A nanobody against a bacterial glycine cleavage system H protein

A glutamate held by two binder arginines at once was the most distinctive residue of this site on a bacterial glycine cleavage system H protein. It belonged to an acidic surface of short helices and loops, which the starting nanobody approached with all three CDRs and part of its framework. The structures described here were predicted and the verdicts on binding calculated from them, so nothing was measured.

Target sequence: MDLSTLKFTKTHEWISVSADGAGALVGISDYAQESLGDVTYVELPKPGKAMKQGDVLATVESVKAASDIFAPAAGTVEAVNDVLTGTPEVINASPYEEGWICRLTLDAGSMEAALASGSLMDAAAYGEFCKGLSE

Starting nanobody: QVQLQESGGGLVQSGGSLRLSCAASRNISILNYVGWYRQAPGNQRELVASIRKRDRINYVDSVKGRFTISRDIAENTVYLQMNSLNPEDTAVYYCKGLIIRRGSVDAYWGKGTQVTVSS

Modelled complex:
Amino acid sequence: MDLSTLKFTKTHEWISVSADGAGALVGISDYAQESLGDVTYVELPKPGKAMKQGDVLATVESVKAASDIFAPAAGTVEAVNDVLTGTPEVINASPYEEGWICRLTLDAGSMEAALASGSLMDAAAYGEFCKGLSE
Amino acid sequence: QVQLQESGGGLVQSGGSLRLSCAASRNISILNYVGWYRQAPGNQRELVASIRKRDRINYVDSVKGRFTISRDIAENTVYLQMNSLNPEDTAVYYCKGLIIRRGSVDAYWGKGTQVTVSS
Repeated sequence: MDLSTLKFTKTHEWISVSADGAGALVGISDYAQESLGDVTYVELPKPGKAMKQGDVLATVESVKAASDIFAPAAGTVEAVNDVLTGTPEVINASPYEEGWICRLTLDAGSMEAALASGSLMDAAAYGEFCKGLSE
Repeated sequence: QVQLQESGGGLVQSGGSLRLSCAASRNISILNYVGWYRQAPGNQRELVASIRKRDRINYVDSVKGRFTISRDIAENTVYLQMNSLNPEDTAVYYCKGLIIRRGSVDAYWGKGTQVTVSS
């Protein structure tokens, strides 16, 4: 996956829009998984659940903390990564590829709305954002 | 496809040390993740330490400073050096390895090795 094409949120979700623009994968960044520590459990959404931008999409639990994962854009849950049920640590090992959390069918215009809201960063801006967090 | 075998467990007095080995039947460099877990009687299996690609390592707080995870590609083995052991470390220790390939994740567990720390 080409990370330079991803968009990121301030809460450390990434979104990868499909080539046809109709779908997207959602996961958490390498920064997020490093901050959480080893992931032990993921509460996945049910396929078919409708999401607005900012809705709680999933919950990730680690040895150190639990964190809500928010939907980066409006859509409907098309699929979830069932590997995470038995092997949640794949999020730590492969956060941008095999560690994806959810696939959305995007609502019409939802990516445009998400971009217009100012909530999404490209990879360069996200890198700078994370530098500010480490002080 | 991959078999993992733990060894190095045993009985040790409090304050002592043990070195656990997790030997792989195939080239260990194909494992994207190796974690050491432990399970005491009546408890859930819990993570202790993990090592990922580029030797990225995590420890749970209860073992930081006492345990060291490492891998030796030439020996095809992941080690857990356990120092300053106390009776709360008594458990069966397991290693878990992941092979991650495009479109698949395969997980492998070892059979476990007993560690008993006497007071």

Residues are numbered sequentially along each chain, not by an antibody scheme. From CDR2, Arg52 and Arg56 both formed salt bridges with the target's Glu34, while Ser50 and Asn58 hydrogen-bonded to the target's Asp38. Tyr33 in CDR1 and Lys96 and Leu98 in CDR3 gathered around the target's Glu89, and Ile100, Gly103 and Val105 met the target near its Val90 and Glu98. Every substitution was made in the nanobody, and each variant was built on and compared with the current lead, initially this starting design.

1. Arg52 to Ser and Gly103 to Ala were made together, and predicted binding was far weaker. Besides pairing with the target's Glu34, Arg52 had hydrogen-bonded to the target's Gln33 and to the backbone of its Asn92. Gly103 had offered a backbone hydrogen bond to the target's Glu98. The variant could not be placed reliably. Serine lacks arginine's reach and charge, and alanine restricts a backbone more than glycine, so either could have been responsible.

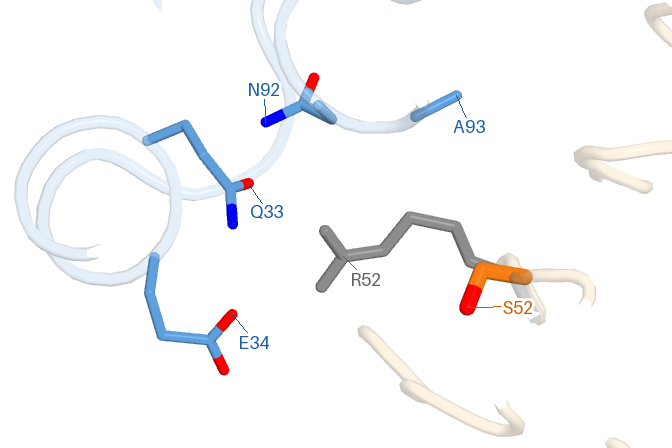
Arg52 to Ser, overlaid on the earlier pose near the target's Gln33, Glu34 and Asn92, with the old side chain gray, the new one orange and target residues blue. Dashes in these pictures mark polar contacts in a single prediction; the description keeps to bonds found in a majority of the models.

2. With Leu98 changed to Tyr, the variant underperformed badly in silico. The CDR3 leucine had rested against the target's Thr87 and Glu89, whereas the tyrosine variant had no dependable binding geometry. A long, rigid aromatic side chain may fit poorly in a space suited to a compact, branched one.

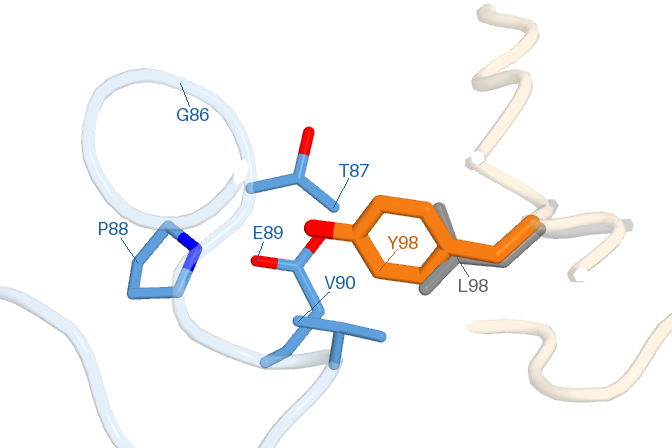
Leu98 to Tyr, superimposed on the earlier pose beside the target's Thr87, Glu89 and Val90.

3. The pair Arg54 to Asp and Ala107 to Pro strengthened the modelled interaction. Position 54 made no consistent contact with either side chain, and position 107 only grazed the target's Thr87 before and after. Elsewhere, Arg52 stopped leaning on the target's Asn92. These contacts did not explain the gain. Proline may have stiffened the base of CDR3, but neither substitution was tested alone. Both were carried forward in the new lead.

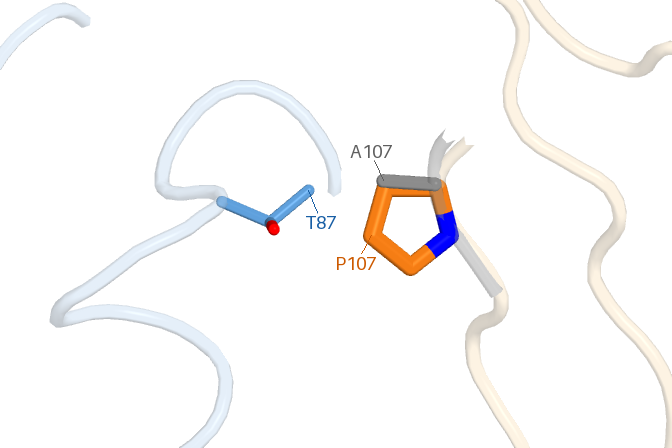
Ala107 to Pro, shown with the target's Thr87.

4. Asn32 to Val, in CDR1, gave weaker predicted binding. Both side chains merely brushed the target's Ala93, but in CDR3 the backbone hydrogen bond from Gly103 to the target's Glu98 disappeared. The effect therefore seemed indirect, perhaps because a β-branched residue altered how the loops sat together.

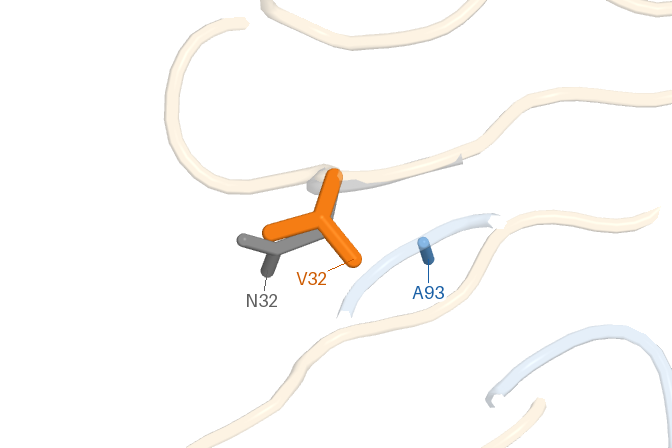
Asn32 to Val, next to the target's Ala93.

5. When Leu98 was changed to Ser, the modelled interaction became much weaker. No credible complex emerged to replace the one in which leucine lay against the target's Thr87 and Glu89. Serine is small and polar, and probably could not cover the threonine methyl group and glutamate methylenes as leucine could.

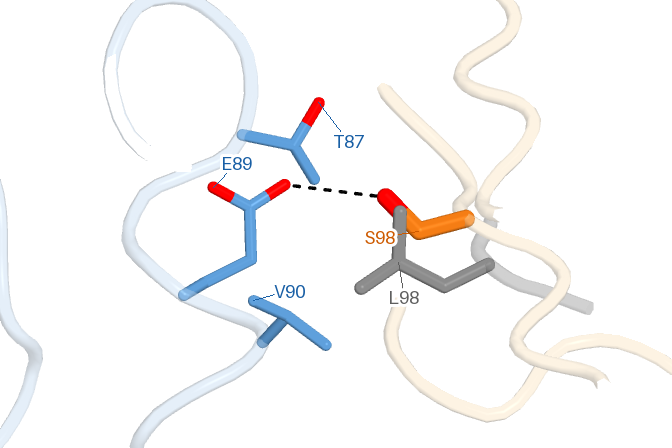
Leu98 to Ser, with the target's Thr87, Glu89 and Val90.

6. A variant combining Arg56 to Lys with Gly103 to Leu fell far below the current lead in silico. Arg56 had formed salt bridges with both Asp30 and Glu34 of the target, and the Gly103 backbone had bonded to the target's Glu98. Afterwards the nanobody's position was uncertain. Lysine changes the shape of the charged group and leucine adds bulk to a flexible loop position, but this variant could not separate the two effects.

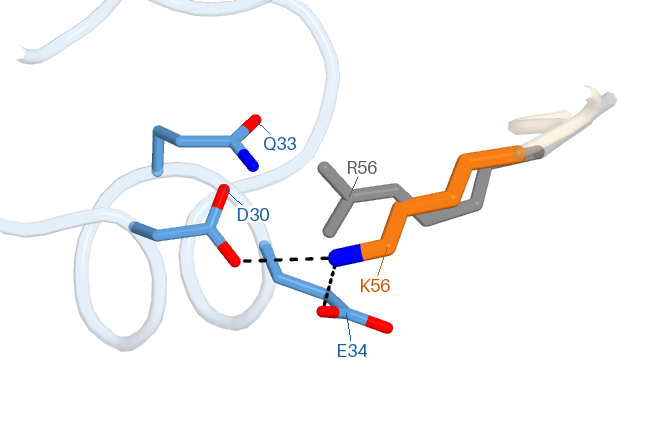
Arg56 to Lys, facing the target's Asp30, Gln33 and Glu34.

7. Arg56 to His, together with Ser104 to Lys, left predicted binding much weaker. Ser104 had been only in marginal contact with the target's Glu98, whereas Arg56 had held the target's Asp30 and Glu34. The variant found no settled orientation. Histidine is shorter than arginine and mostly uncharged at neutral pH, making it the likelier cause, although the lysine could have contributed.

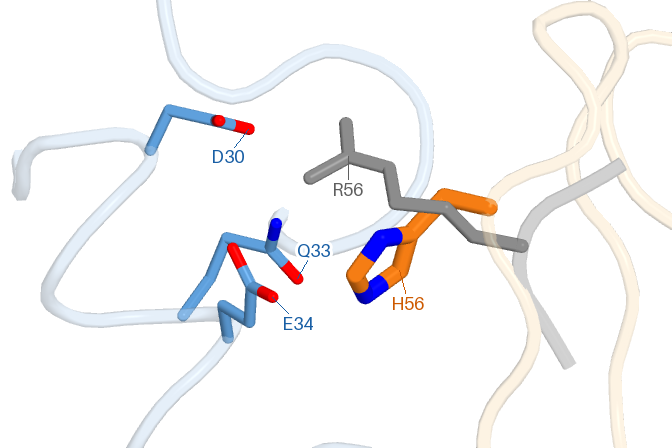
Arg56 to His, with the target's Asp30, Gln33 and Glu34.

8. Ser50 to Leu and Ser104 to Ala were introduced next, and the modelled interaction weakened sharply. Ser50 had hydrogen-bonded to the target's Asp38, while Ser104 had just skimmed the target's Glu98. No trustworthy arrangement was obtained for the variant. Leucine would remove a hydroxyl partner from the aspartate and crowd it with hydrocarbon, a plausible explanation that the accompanying alanine left unproven.

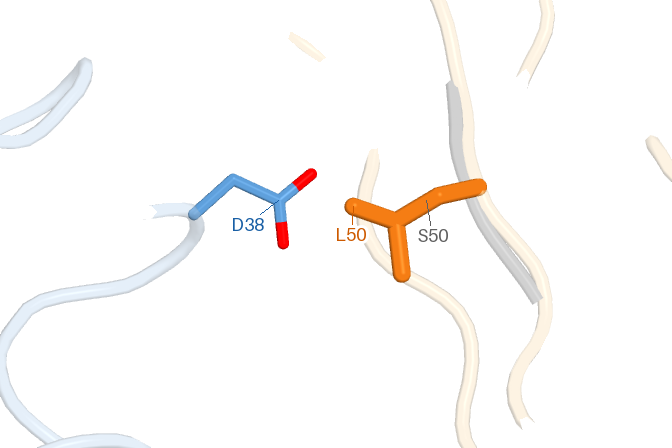
Ser50 to Leu, laid over the earlier pose at the target's Asp38.

9. Changing Lys96 to Tyr and Arg101 to Lys produced a variant that underperformed by a wide margin in silico. Lys96 had lain along the target's Glu89 and formed a salt bridge with it, while Arg101 had hardly reached the target's Glu98. The variant could not be positioned with confidence. Exchanging an ion pair for a neutral ring looked more damaging than a conservative swap at the periphery, though the two were not isolated.

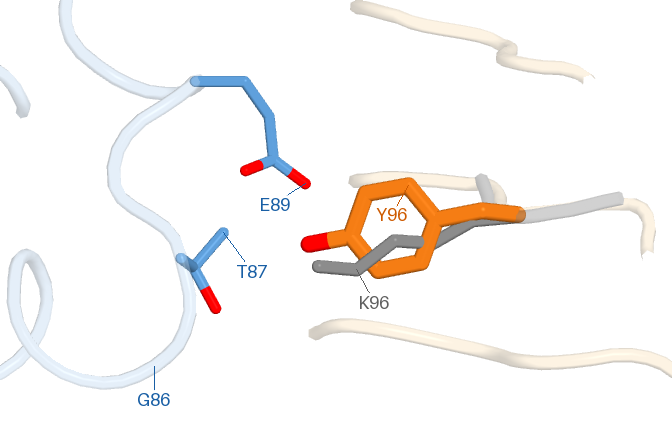
Lys96 to Tyr, placed on the earlier pose near the target's Gly86, Thr87 and Glu89.

10. Arg56 to Lys was then made alone, and predicted binding was far weaker. The salt bridges to the target's Asp30 and Glu34 gave way to an unresolved binding mode, so this substitution could by itself have accounted for variant 6. Positive charge was evidently not sufficient. Arginine's broad, flat guanidinium group can donate hydrogen bonds to two separated carboxylates, which lysine's compact amine is less able to span.

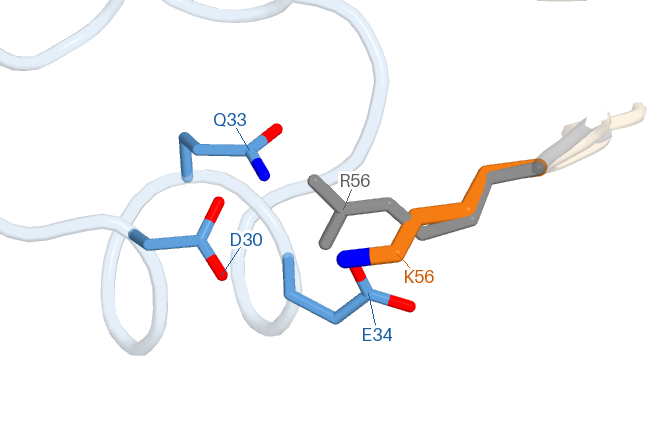
Arg56 to Lys as a single substitution, beside the target's Asp30, Gln33 and Glu34.

11. With Leu98 to Ala and Gly103 to Asp, the modelled interaction was greatly weakened. The current lead had used Leu98 against the target's Thr87 and Glu89 and the Gly103 backbone against the target's Glu98, but the variant had no well-defined placement. Alanine would leave a gap, and aspartate would bring negative charge close to a glutamate. Either or both could have mattered.

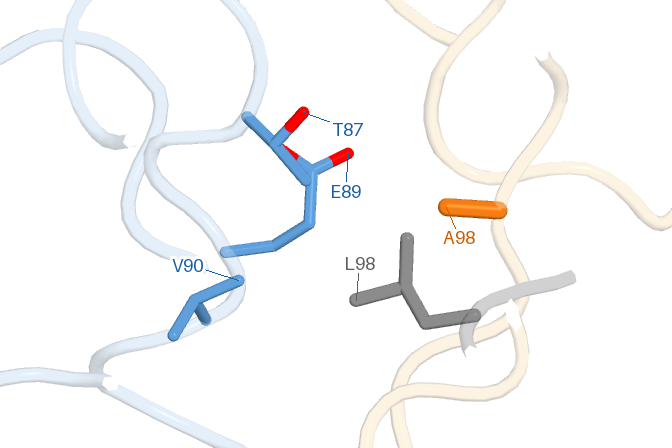
Leu98 to Ala, shown with the target's Thr87, Glu89 and Val90.

12. The combination of Arg52 to Asn and Ile100 to Leu severely underperformed in silico. Arg52 had engaged the target's Gln33, Glu34 and Asn92, and Ile100 had nestled against the target's Val90 and Glu98. The resulting complex was too uncertain to interpret. Asparagine, like the serine of variant 1, is short and neutral and cannot form a salt bridge, although leucine's different branching might also have disturbed the fit.

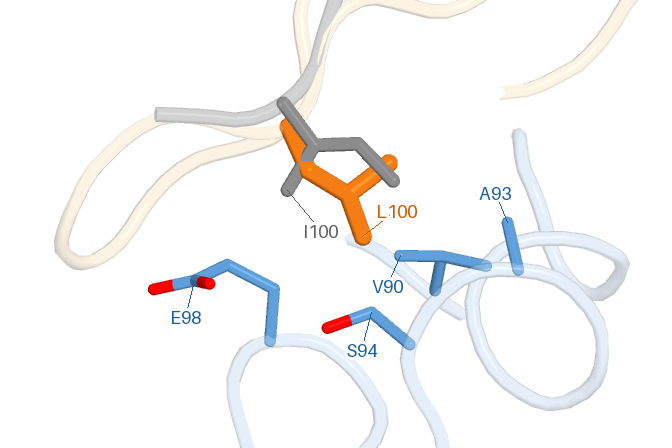
Ile100 to Leu, overlaid on the earlier pose among the target's Val90, Ala93, Ser94 and Glu98.

13. Leu98 to Gly made predicted binding far weaker. The side chain that had covered the target's Thr87 and Glu89 was removed entirely, and no reliable docking geometry remained. Added backbone freedom may have compounded the loss. Since tyrosine and serine had also fared badly as single substitutions, the position appeared to need a nonpolar group of about leucine's size and shape.

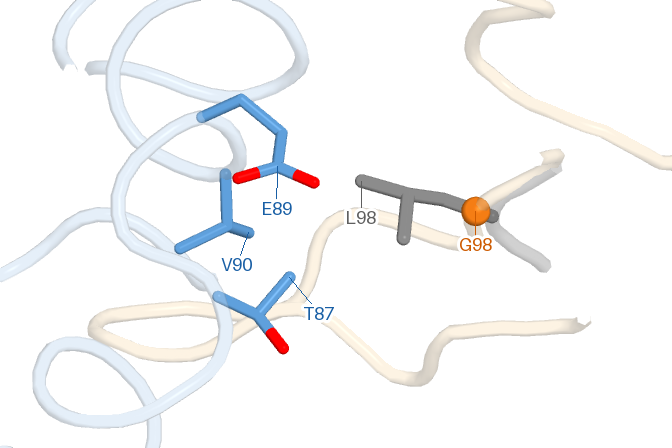
Leu98 to Gly, superimposed on the earlier pose by the target's Thr87, Glu89 and Val90.

14. After Arg56 was changed to Gly, the modelled interaction was again much weaker. Glycine had nothing to offer the target's Asp30 and Glu34 in place of two salt bridges, and the variant's orientation could not be established. This supported the view that the arginine helped anchor CDR2.

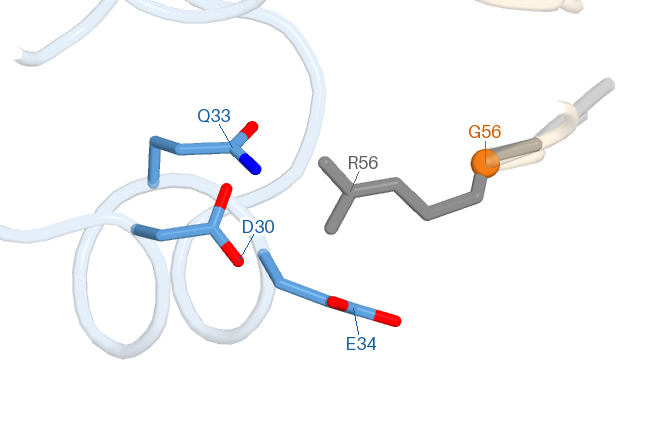
Arg56 to Gly, opposite the target's Asp30, Gln33 and Glu34.

15. The Arg56 to Gln variant underperformed in silico, though less severely than the other replacements at this position. Glutamine hydrogen-bonded to the target's Gln33 and lay against its Glu34, but both salt bridges were gone, and Arg52 lost its own bridge to that glutamate. That a neutral amide fared better than lysine suggested that hydrogen-bonding geometry mattered here as well as charge. Arginine supplied both.

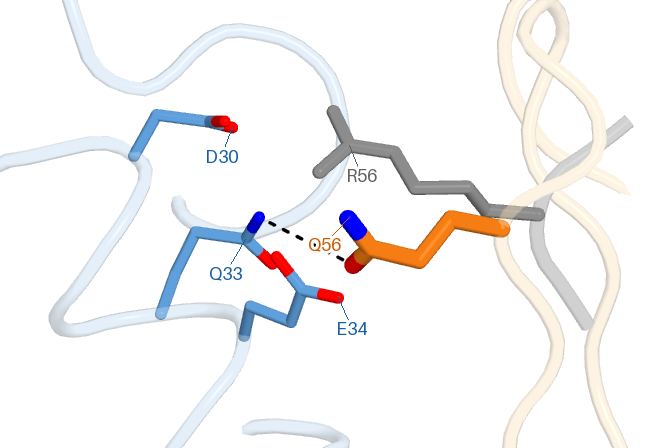
Arg56 to Gln, with the target's Asp30, Gln33 and Glu34.

16. Arg52 to Lys gave stronger predicted binding. Lysine kept the salt bridge to the target's Glu34 and rested against its Asn92, giving up arginine's hydrogen bonds to the target's Gln33 and Asn92 backbone. Meanwhile Tyr33 of the binder gained a hydrogen bond to the target's Asp38 and contact with its Ala93. The slimmer side chain may have let CDR1 settle closer while preserving the ion pair. Unlike position 56, this position had only one carboxylate to serve. The variant became the current lead.

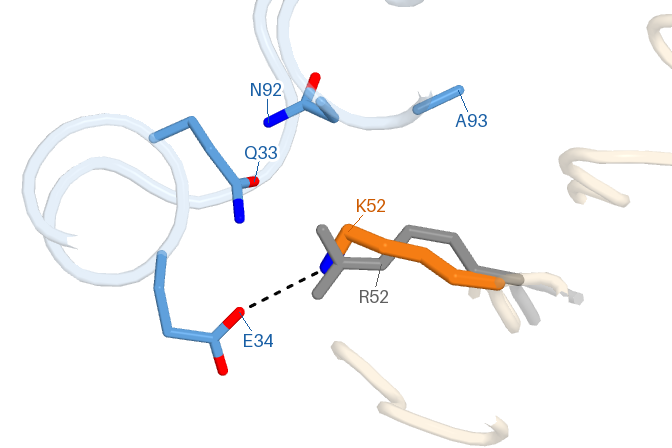
Arg52 to Lys, among the target's Gln33, Glu34, Asn92 and Ala93.

17. Tyr33 to Trp, paired with Arg101 to Glu, outperformed the current lead in silico. Like tyrosine, tryptophan hydrogen-bonded to the target's Asp38 and pressed against both that residue and its Glu89, but the contact with the target's Ala93 was lost. Glu101 made no persistent contact where arginine had grazed the target's Glu98, and Ile100 lost its contact with the target's Val90. The larger indole may have fitted more snugly, but the contacts did not account for the gain, and neither substitution could be credited alone. Both were kept.

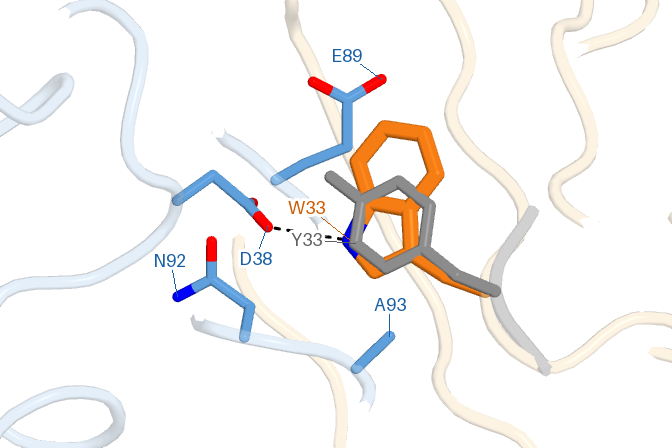
Tyr33 to Trp, with the target's Asp38, Glu89, Asn92 and Ala93.

Variant 17 was the best design overall, with a confidently modelled interface and far stronger predicted binding than the starting nanobody. It carried Trp33, Lys52, Asp54, Glu101 and Pro107.

Final nanobody: QVQLQESGGGLVQSGGSLRLSCAASRNISILNWVGWYRQAPGNQRELVASIKKDDRINYVDSVKGRFTISRDIAENTVYLQMNSLNPEDTAVYYCKGLIIERGSVDPYWGKGTQVTVSS

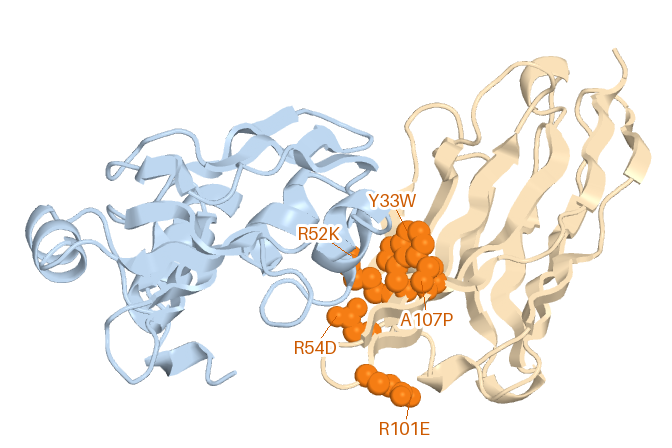
The final complex, with the target pale blue, the nanobody pale orange and the side chains that differ from the start as orange spheres.

The predictions favored a binder that met this target's carboxylates with precisely shaped partners. In CDR2, that meant arginine at position 56 to span the target's Asp30 and Glu34, and a long cation at 52, with lysine preferred to arginine. The target's Asp38 was served by the small hydroxyl of Ser50 and an aromatic hydrogen-bond donor at 33. In CDR3, leucine at 98 was favored against the target's Thr87 and Glu89, with Lys96 pairing with that glutamate. Ile100, Val105 and the Gly103 backbone met the target's Glu98, and framework Leu47 and Val60 lay against the target's Asp38 and Val63, although Leu47, Val60 and Val105 were never varied.

The predictions argued against replacing Arg56, even with lysine, against shrinking or enlarging Leu98, and against valine at 32. Short neutral residues at 52 and replacements of Ser50, Lys96, Ile100 or Gly103 were also disfavored, though only in paired substitutions. Extra positive charge was not a general requirement despite the acidic surface, since two improved variants each traded a peripheral arginine for an acidic residue. Cations were favored where they could reach a specific carboxylate with the appropriate geometry.